# Binder design against a mycobacterial HxlR-type protein

The target is a Mycobacterium protein containing an HxlR-type helix-turn-helix domain. Its binding site is mostly helical, mixing hydrophobic patches with charged side chains.

Target sequence: MPGAEVQMLTKTRPDIGPLQALLATISNKWVTVVFELLTGADELSYGELHRQTKGVSRKMLSATLRDLVRDGLVRRRADTRAVPQRVYYRLTDLGQSLSVTLDDLRMWADAHLEVIAAARRSYYGSAEQGRERSGSPRPHADRAPHVVSGDGFGGRGK

The starting design was a 64-residue minibinder with two helices: SPRGRRRREAIAALDEALNDYEDLRRRLARAERSGSDDVEEIKRLIRATLMYIGVLQIPIISSS

Computed backbone of the complex, before any changes:
Amino acid sequence: MPGAEVQMLTKTRPDIGPLQALLATISNKWVTVVFELLTGADELSYGELHRQTKGVSRKMLSATLRDLVRDGLVRRRADTRAVPQRVYYRLTDLGQSLSVTLDDLRMWADAHLEVIAAARRSYYGSAEQGRERSGSPRPHADRAPHVVSGDGFGGRGK
Amino acid sequence: SPRGRRRREAIAALDEALNDYEDLRRRLARAERSGSDDVEEIKRLIRATLMYIGVLQIPIISSS
């Protein structure tokens, strides 16, 4: 019984793809705003969502909602009895399950916000203090965030 | 590398999100003092911003 199905799960595809797609979807700040709004209500119309997402363009909100519907996290419903027709959005059961996970991440981030911010300050401070230290790096200075060449994107001149 | 690019993008987004959080906290304090109707909206945005900060940790931490 075990051979074919186990091998299909381990060999047929890189199932990292669905996880990566999910992470890409939820690494959008408007996604977390939409989740907060829909968690607090049964359904919201497109207009209600847009009104409560000040600063988002209609194009960005529409794309965000489309991605959430595509990924099965949000359900879209057209109310054909309304004139003009109104469109409503709500979390699916899967979306509600993910909202619990997102709330755990919120609590984790809230609990560690000082550590997160201090790590950033220490990283930037170490880069500057490397020139101010009196001689040699500390024995653990190689743990300093010397991998910050990522800011090179902002300094990339075309 | 693509993994390095994702990490750098998440770090830049994290900086912006932390600034947004601090701005929202200041706005909340003002709204509470003035009795503004905006208090609940601002609280929702704070929760959403903390969720986003939490999500951003995944590519930062897992990419080492």
């Amino acid at each position: 019984m075990p051979g074919a199905e186990v091998q299909m799960l381990t060999k047929t595809r890189p199932d990292i793809g669905p996880l990566q797609a999910l992470l890409a979807t939820i690494s959008n700040k408007w996604v977390t705003v939409v989740f907060e709004l829909l968690t607090g209500a049964d359904e919201l119309s497109y207009g209600e969502l847009h009104r409560q997402t000040k600063g988002v363009s209609r194009k960005m909100l529409s794309a965000t909602l489309r991605d959430l519907v595509r990924d099965g996290l949000v359900r879209r419903r057209a109310d054909t009895r309304a004139v003009p027709q109104r469109v409503y959005y709500r979390l699916t059961d899967l979306g509600q399950s993910l909202s619990v996970t997102l709330d755990d991440l919120r609590m984790w981030a809230d609990a560690h916000l000082e550590v997160i911010a201090a790590a950033r300050r220490s990283y930037y401070g170490s880069a500057e203090q490397g020139r101010e230290r009196s001689g040699s790096p500390r024995p653990h200075a190689d743990r300093a965030p010397h991998v910050v060449s990522g800011d090179g994107f902002g300094g990339r001149g075309k | 590398s693509p993994r390095g690019r994702r990490r750098r993008e998440a770090i830049a987004a994290l900086d912006e999100a932390l600034n947004d959080y601090e701005d929202l906290r200041r706005r909340l304090a003002r709204a509470e003092r003035s009795g503004s109707d905006d208090v609940e909206e601002i609280k929702r945005l704070i929760r959403a911003t903390l969720m986003y900060i939490g999500v951003l940790q995944i590519p930062i931490i897992s990419s080492s």

All structures and changes in binding came from computation, not measurement. Each variant was made from and compared with the best design so far, called the working design, and its substitutions were kept only where stated.

## The middle of the second helix and its surroundings

The first variant put arginine in place of Ala48, lysine in place of Tyr52 and phenylalanine in place of Val55, all on the binder's second helix. Predicted binding was greatly reduced, and no reliable complex emerged. Ala48 had sat against target Thr32 and Val33, Tyr52 across target residues 27 to 29, and Val55 against target Ile26. Crowding, or repulsion from target Lys29, may have been responsible.

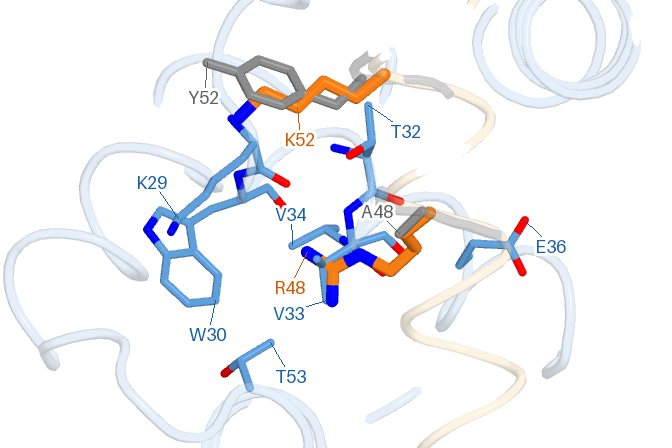
Arginine at 48 and lysine at 52, laid onto the earlier pose near target Lys29, Thr32 and Val33, with old side chains gray, new ones orange and target residues blue. Dashes in these pictures mark polar contacts in a single prediction; the description keeps to bonds found in a majority of the models.

Isoleucine in place of Ser62, near the binder's C-terminus, left predicted binding essentially unchanged. Serine had made no lasting contact, and in a shifted pose isoleucine only grazed target Leu19, Gln20 and Leu23, probably burying too little surface to matter.

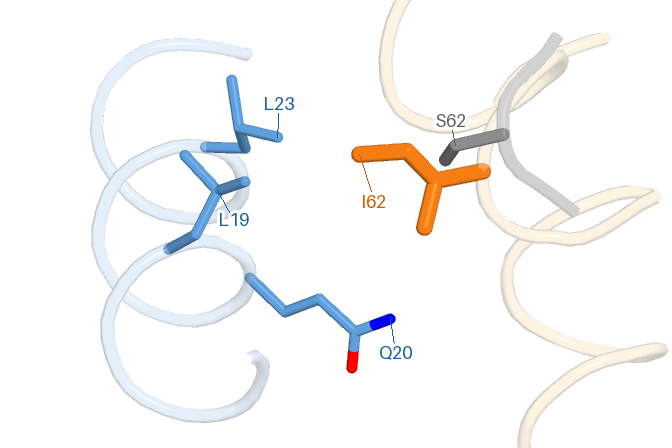
Isoleucine at 62 beside target Leu19, Gln20 and Leu23, with the old binder laid onto the new pose.

With phenylalanine in place of the binder's Tyr52, predicted affinity held about steady. The pose moved, but the ring still lay against target Ser27, Asn28 and Lys29, and binder Leu18 reached target Ala117. The tyrosine hydroxyl apparently contributed little.

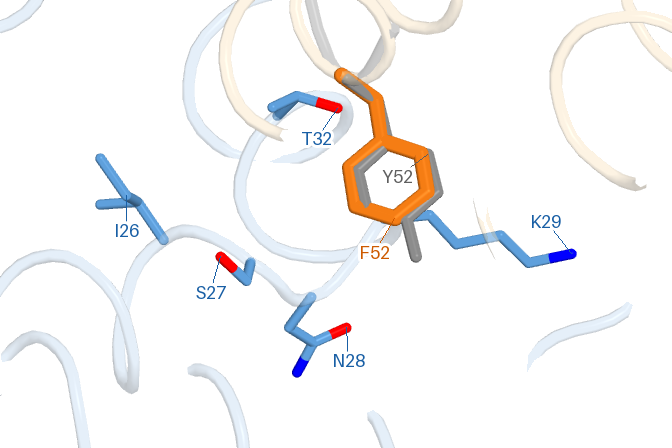
Phenylalanine at 52 with target Ser27, Asn28 and Lys29.

The same phenylalanine was then combined with histidine in place of Arg47 and glycine in place of Ala48, and predicted affinity fell. Histidine made a hydrogen bond to target Glu36 where arginine had formed a salt bridge. Glycine kept the backbone hydrogen bond to target Thr32 but lost alanine's packing against Thr32 and Val33. Since phenylalanine alone had been neutral, the cost probably lay at 47, 48 or both.

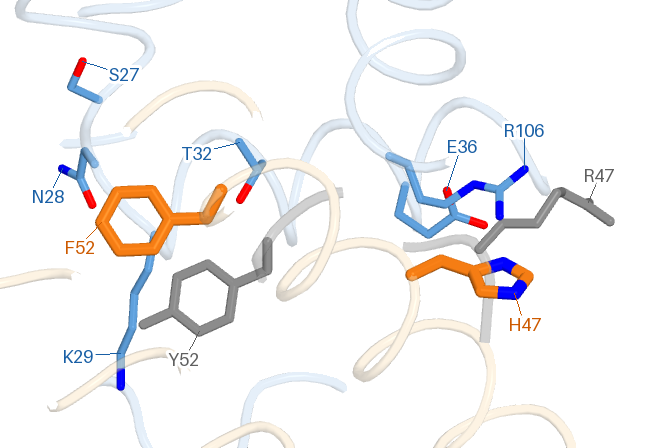
Phenylalanine at 52 and histidine at 47 with target Lys29, Thr32, Glu36 and Arg106.

Another variant had asparagine in place of Arg8, lysine in place of Arg47 and alanine in place of Gly54. Predicted affinity fell sharply, with no dependable pose. Arg8, on the first helix, had no regular partner, and lysine preserved the charge at 47. Gly54 lay just against target Leu105 and Ala109, where even a methyl group might not fit, although the substitutions could not be separated.

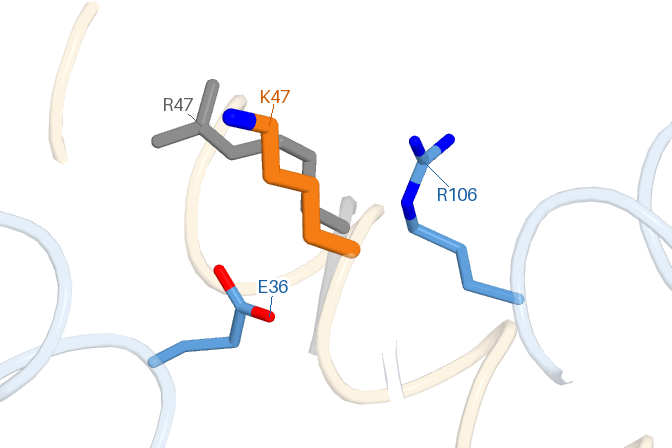
Lysine at 47 with target Glu36 and Arg106.

Predicted binding was reduced by leucine in place of Glu16, isoleucine in place of Ala48 and leucine in place of Ile58. Position 16 stayed clear of the target, while Ile48 added contact with target Glu36 and Leu58 with target Leu105. However, the pose shifted, and binder Arg47 lost its packing on Glu36, as did binder Leu14 on target Ile116. The branched side chain at 48 may have disturbed a fit suited to alanine.

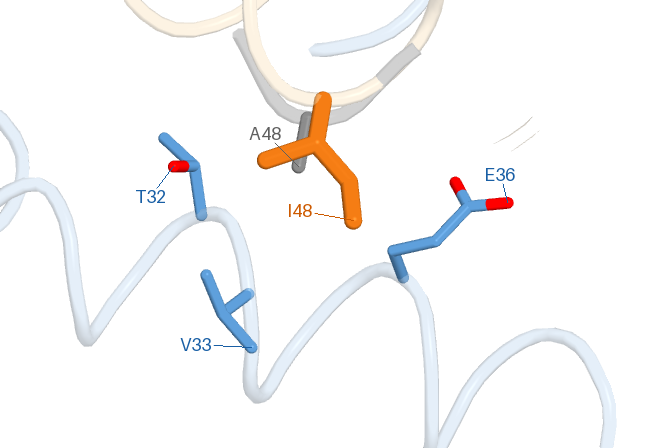
Isoleucine at 48 with target Thr32, Val33 and Glu36.

Aspartate in place of Arg44, tyrosine in place of Arg47 and leucine in place of Val55 caused a large fall in predicted affinity, and the complex could not be modelled with confidence. Arg44 had rested on target Leu37 and hydrogen-bonded to target Gln52. Removing both arginines while adding an acid near target Glu36 plausibly spoiled the charge match, though leucine's effect near target Ile26 remained unknown.

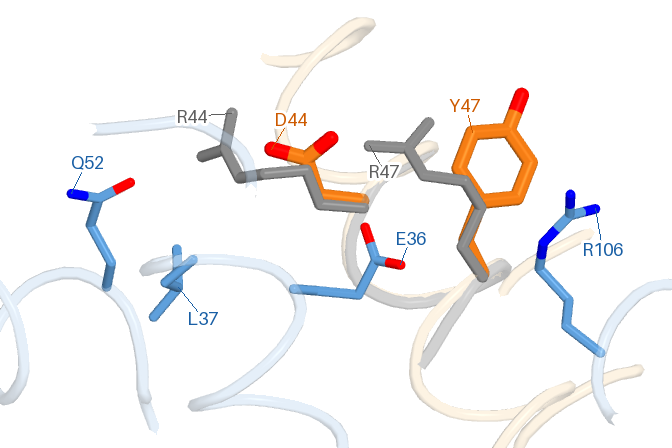
Tyrosine at 47 and aspartate at 44, laid onto the earlier pose near target Glu36, Leu37, Gln52 and Arg106.

## The C-terminal end

A variant carried glutamate in place of the binder's Arg27, valine in place of Pro59 and isoleucine in place of Ser62. Predicted binding was improved, and this became the working design. None of the old residues had held a contact, nor did Glu27, but Val59 and Ile62 both settled against target Leu23. In the shifted pose, binder Ile11 also engaged target Arg120 and Tyr124. Isoleucine alone had done little, so removing the helix-disrupting proline may have let the two hydrophobic residues work together, although Glu27 could also have contributed.

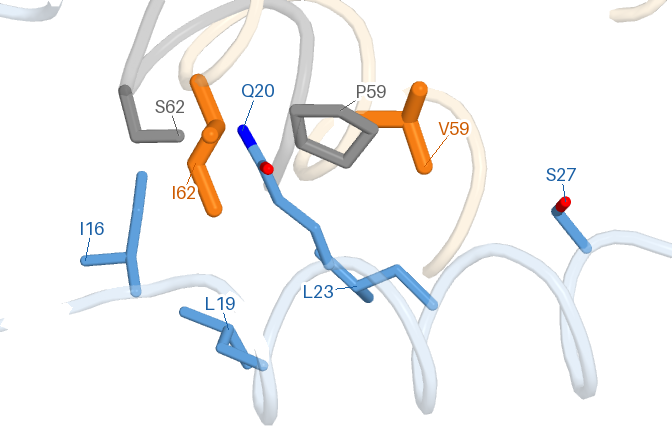
Isoleucine at 62 and valine at 59 with target Leu19, Gln20 and Leu23.

Predicted affinity rose with asparagine in place of Ser63, and the substitution was carried forward. Serine had lacked a steady partner, whereas asparagine hydrogen-bonded to target Gln20 as the pose adjusted. Its longer amide side chain probably supplied the reach that serine lacked.

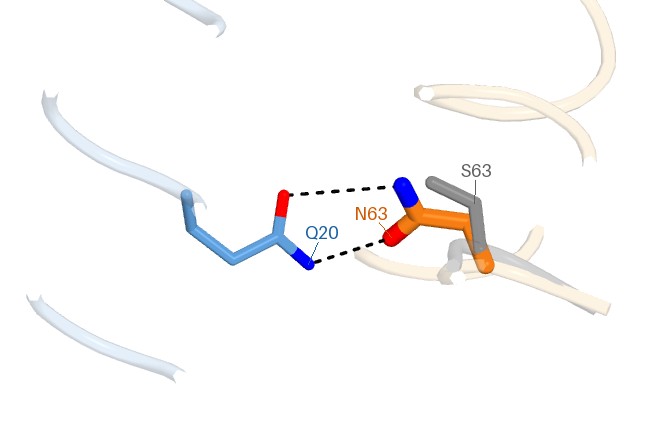
Asparagine at 63 with target Gln20.

## The second helix opposite target Val33, Glu36 and Leu105

Methionine in place of Leu45 made no appreciable difference to predicted binding. Both side chains leaned on target Val33, although binder Arg44 lost its contact with target Leu37. Either hydrophobic residue seemed adequate here.

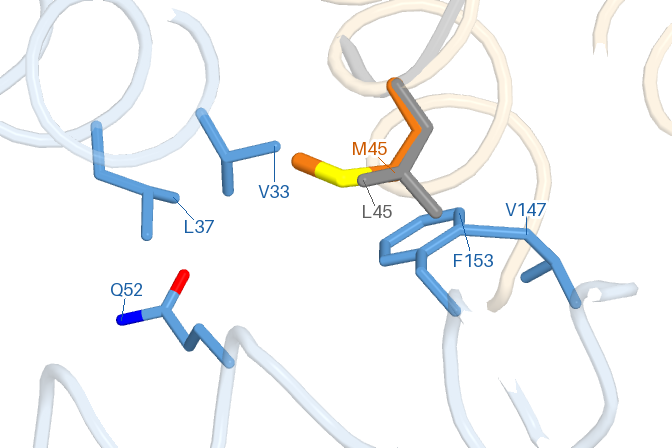
Methionine at 45 near target Val33, Leu37 and Gln52, with the old binder laid onto the new pose.

With tryptophan in place of Arg47, predicted affinity fell steeply. The indole still touched target Glu36 and Arg106, but the salt bridge was gone, the pose moved and binder Met51 lost contact with Glu36. Lost charge pairing and the bulk of the ring probably both counted.

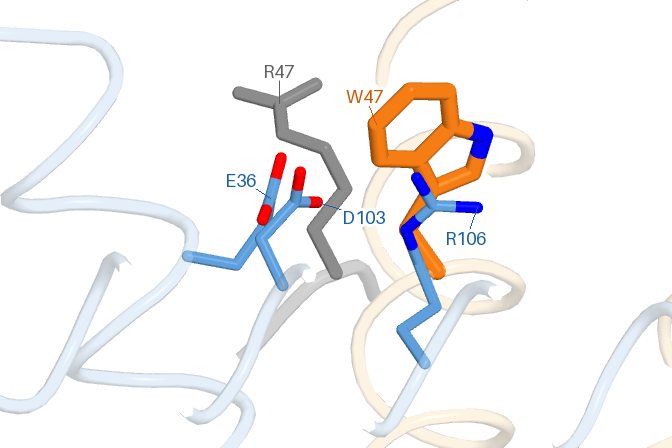
Tryptophan at 47 with target Glu36, Asp103 and Arg106.

Glutamine in place of Asp15, leucine in place of Arg47 and valine in place of Leu50 together reduced predicted binding. Gln15 still touched target Tyr124 but lost aspartate's hydrogen bond to it and salt bridge to target Arg120. Leu47 could not pair with the charge of target Glu36, and the shorter Val50 exchanged target Leu113 for Ala109. Any of these losses could have contributed.

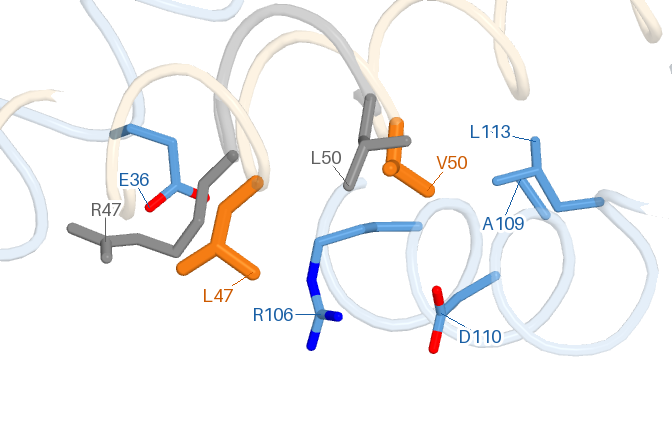
Valine at 50 and leucine at 47 with target Glu36, Arg106, Ala109, Asp110 and Leu113.

Arginine in place of Gly54, on its own, greatly reduced predicted binding and left no credible pose. Glycine had lightly touched target Leu105, Trp108 and Ala109. The helices apparently passed too closely there to admit a long, charged side chain.

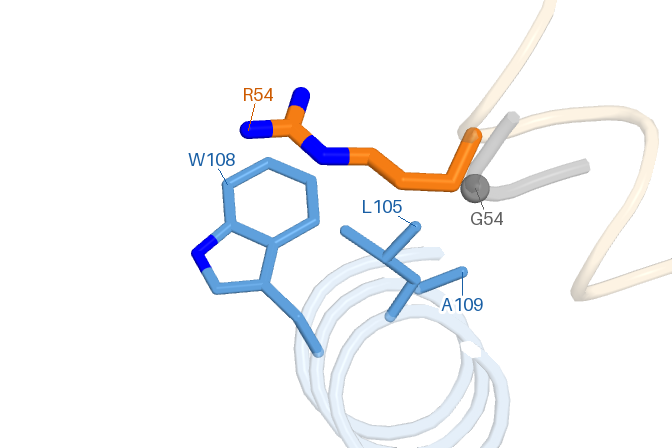
Arginine at 54 with target Leu105, Trp108 and Ala109.

The next variant placed aspartate at Glu41, glutamine at Arg44 and leucine at Gly54. Predicted affinity dropped heavily, again without a trustworthy complex. Glu41 had formed a salt bridge with target Lys54, and Arg44 had lain against target Glu36 and Leu37. Those contacts may have mattered, but crowding at binder position 54 would also account for this result and both earlier ones involving that glycine.

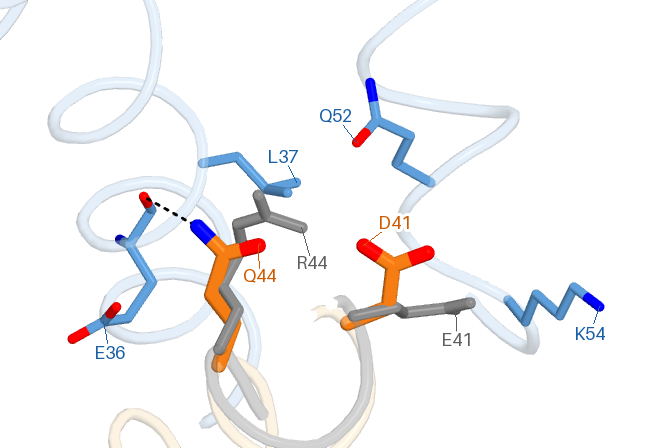
Glutamine at 44 and aspartate at 41 with target Glu36, Leu37, Gln52 and Lys54.

With methionine in place of both Glu41 and Leu45, and asparagine in place of Tyr52, predicted affinity rose, giving a new working design. Met41 traded the salt bridge with target Lys54 for packing against target Leu37 and Gln52, while Met45 stayed on target Val33. Asn52 kept contact with target Lys29 and hydrogen-bonded to the backbone of target Ser27. Binder Arg44 also gained a salt bridge to target Glu36. Because Met45 alone had been neutral, the benefit probably involved 41, 52 or both.

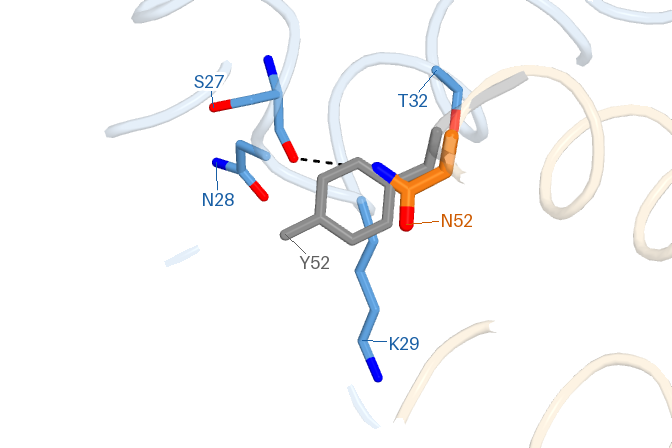
Asparagine at 52 with target Ser27, Asn28, Lys29 and Thr32.

Arginine in place of both Met41 and Leu50, with asparagine in place of Ser64, greatly reduced predicted binding. Arg41 brought a positive charge close to target Lys54. Arg50 formed a salt bridge with target Asp110 but gave up target Leu113, and position 64 remained unengaged. As the pose shifted, binder Tyr21 also left Leu113, and binder Arg44 lost its bridge to target Glu36. Repulsion and lost packing seemed to outweigh the new ion pair.

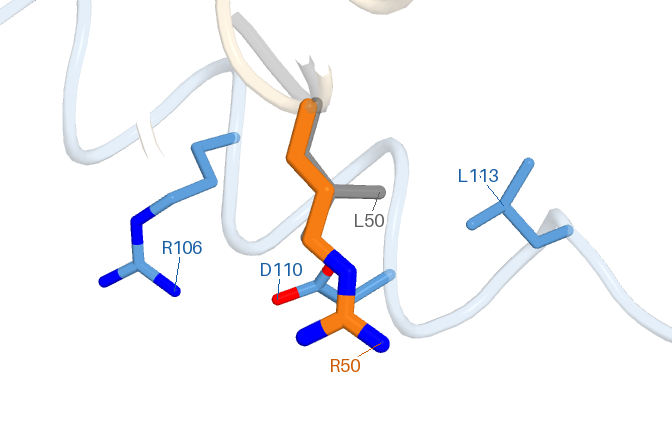
Arginine at 50 with target Arg106, Asp110 and Leu113.

## The first helix and its neighbours

Predicted affinity fell with asparagine in place of Ser1, histidine in place of Glu16 and tyrosine in place of Arg47. Position 1 made no contact either way. Glu16 had by now acquired a salt bridge to target Lys29, which histidine lost. Tyr47 touched target Glu36 and Arg106 without arginine's charge pairing, so the two missing bridges offered a likely explanation.

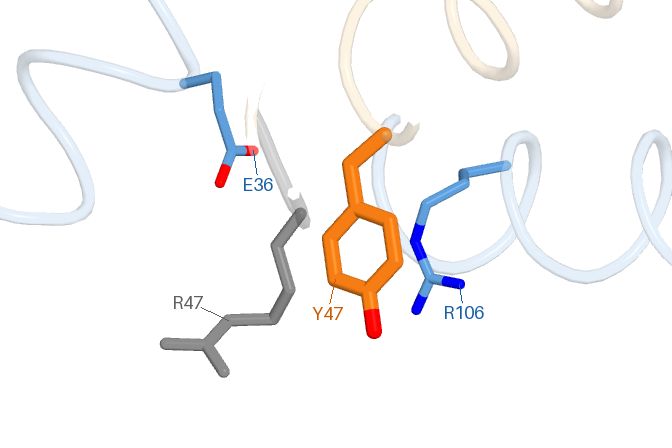
Tyrosine at 47 with target Glu36 and Arg106.

Histidine in place of Arg47, tryptophan in place of Ile53 and phenylalanine in place of Gln57 left predicted binding about the same. His47 lost target Glu36, and binder Asp15 lost its bridge to target Arg120. Meanwhile, Trp53 spread beyond target Leu113 to Ala109 and Ile116, and Phe57 retained glutamine's contacts with target Trp108 and Ile116. Broader hydrophobic packing may have offset the lost salt bridges, which suggested that Arg47 was not indispensable.

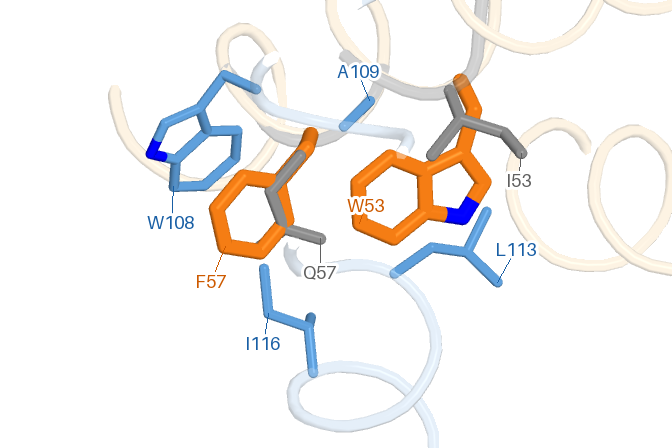
Tryptophan at 53 and phenylalanine at 57 with target Trp108, Ala109, Leu113 and Ile116.

Tryptophan in place of Leu14, leucine in place of Asp20 and methionine in place of Ile58 reduced predicted binding. Trp14 added target Leu113 and Ala117 to its contacts, and Met58 added target Trp108. However, Leu20 lost aspartate's salt bridge to target Lys29. In the shifted pose, binder Met41 and Arg44 both left target Leu37, and Arg44 lost its bridge to target Glu36. The extra bulk apparently did not make up for these losses.

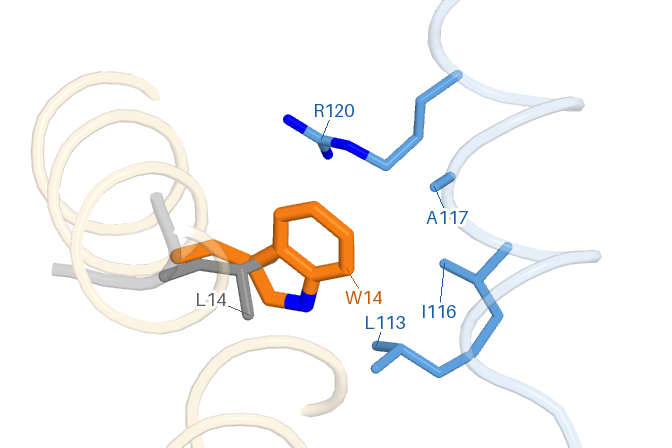
Tryptophan at 14 with target Leu113, Ile116, Ala117 and Arg120.

## What the target wants

The best design overall carried Glu27, Met41, Met45, Asn52, Val59, Ile62 and Asn63. Its predicted binding was greatly improved over the start, and its interface was modelled with confidence.

Final sequence: SPRGRRRREAIAALDEALNDYEDLRRELARAERSGSDDVEMIKRMIRATLMNIGVLQIVIIINS

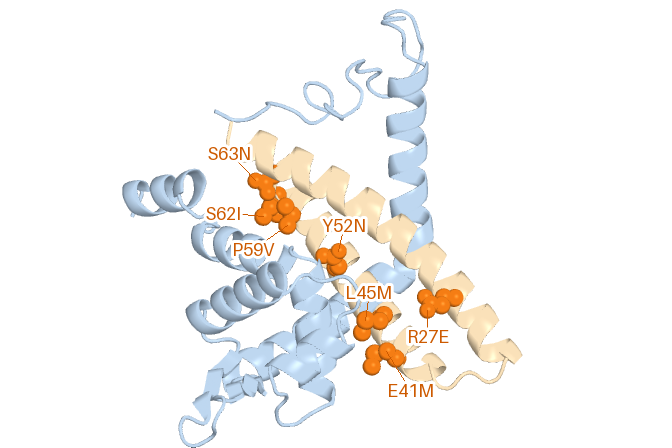
The whole final complex, with the target pale blue, the binder pale orange and side chains that differ from the start as orange spheres.

The predictions favored a closely fitting second helix, with glycine at binder position 54 and alanine at 48. Around these they favored hydrophobic side chains: leucine or methionine at 45 against target Val33, Leu50 against target Leu113, and Ile58, Val59 and Ile62 around target Leu23. Met51 and Val55 also lined the interface, though neither was tested alone.

Among polar groups, the clearest predicted gain came from binder Asn63 meeting target Gln20. Binder Asn52 at the backbone of target Ser27 and Met41 against target Leu37 were favored as part of a combination. The preferred charge pattern set binder Arg44 and Arg47 against target Glu36, Asp15 against target Arg120, and Glu16 and Asp20 against target Lys29.

The predictions argued against any side chain at binder position 54, bulk at 48 and tryptophan at 47. Less directly, they discouraged proline at 59, positive charge beside target Lys54, and trading the packing on target Leu113 for a salt bridge. Larger side chains that added contacts gave no predicted gain when established interactions were lost along the way.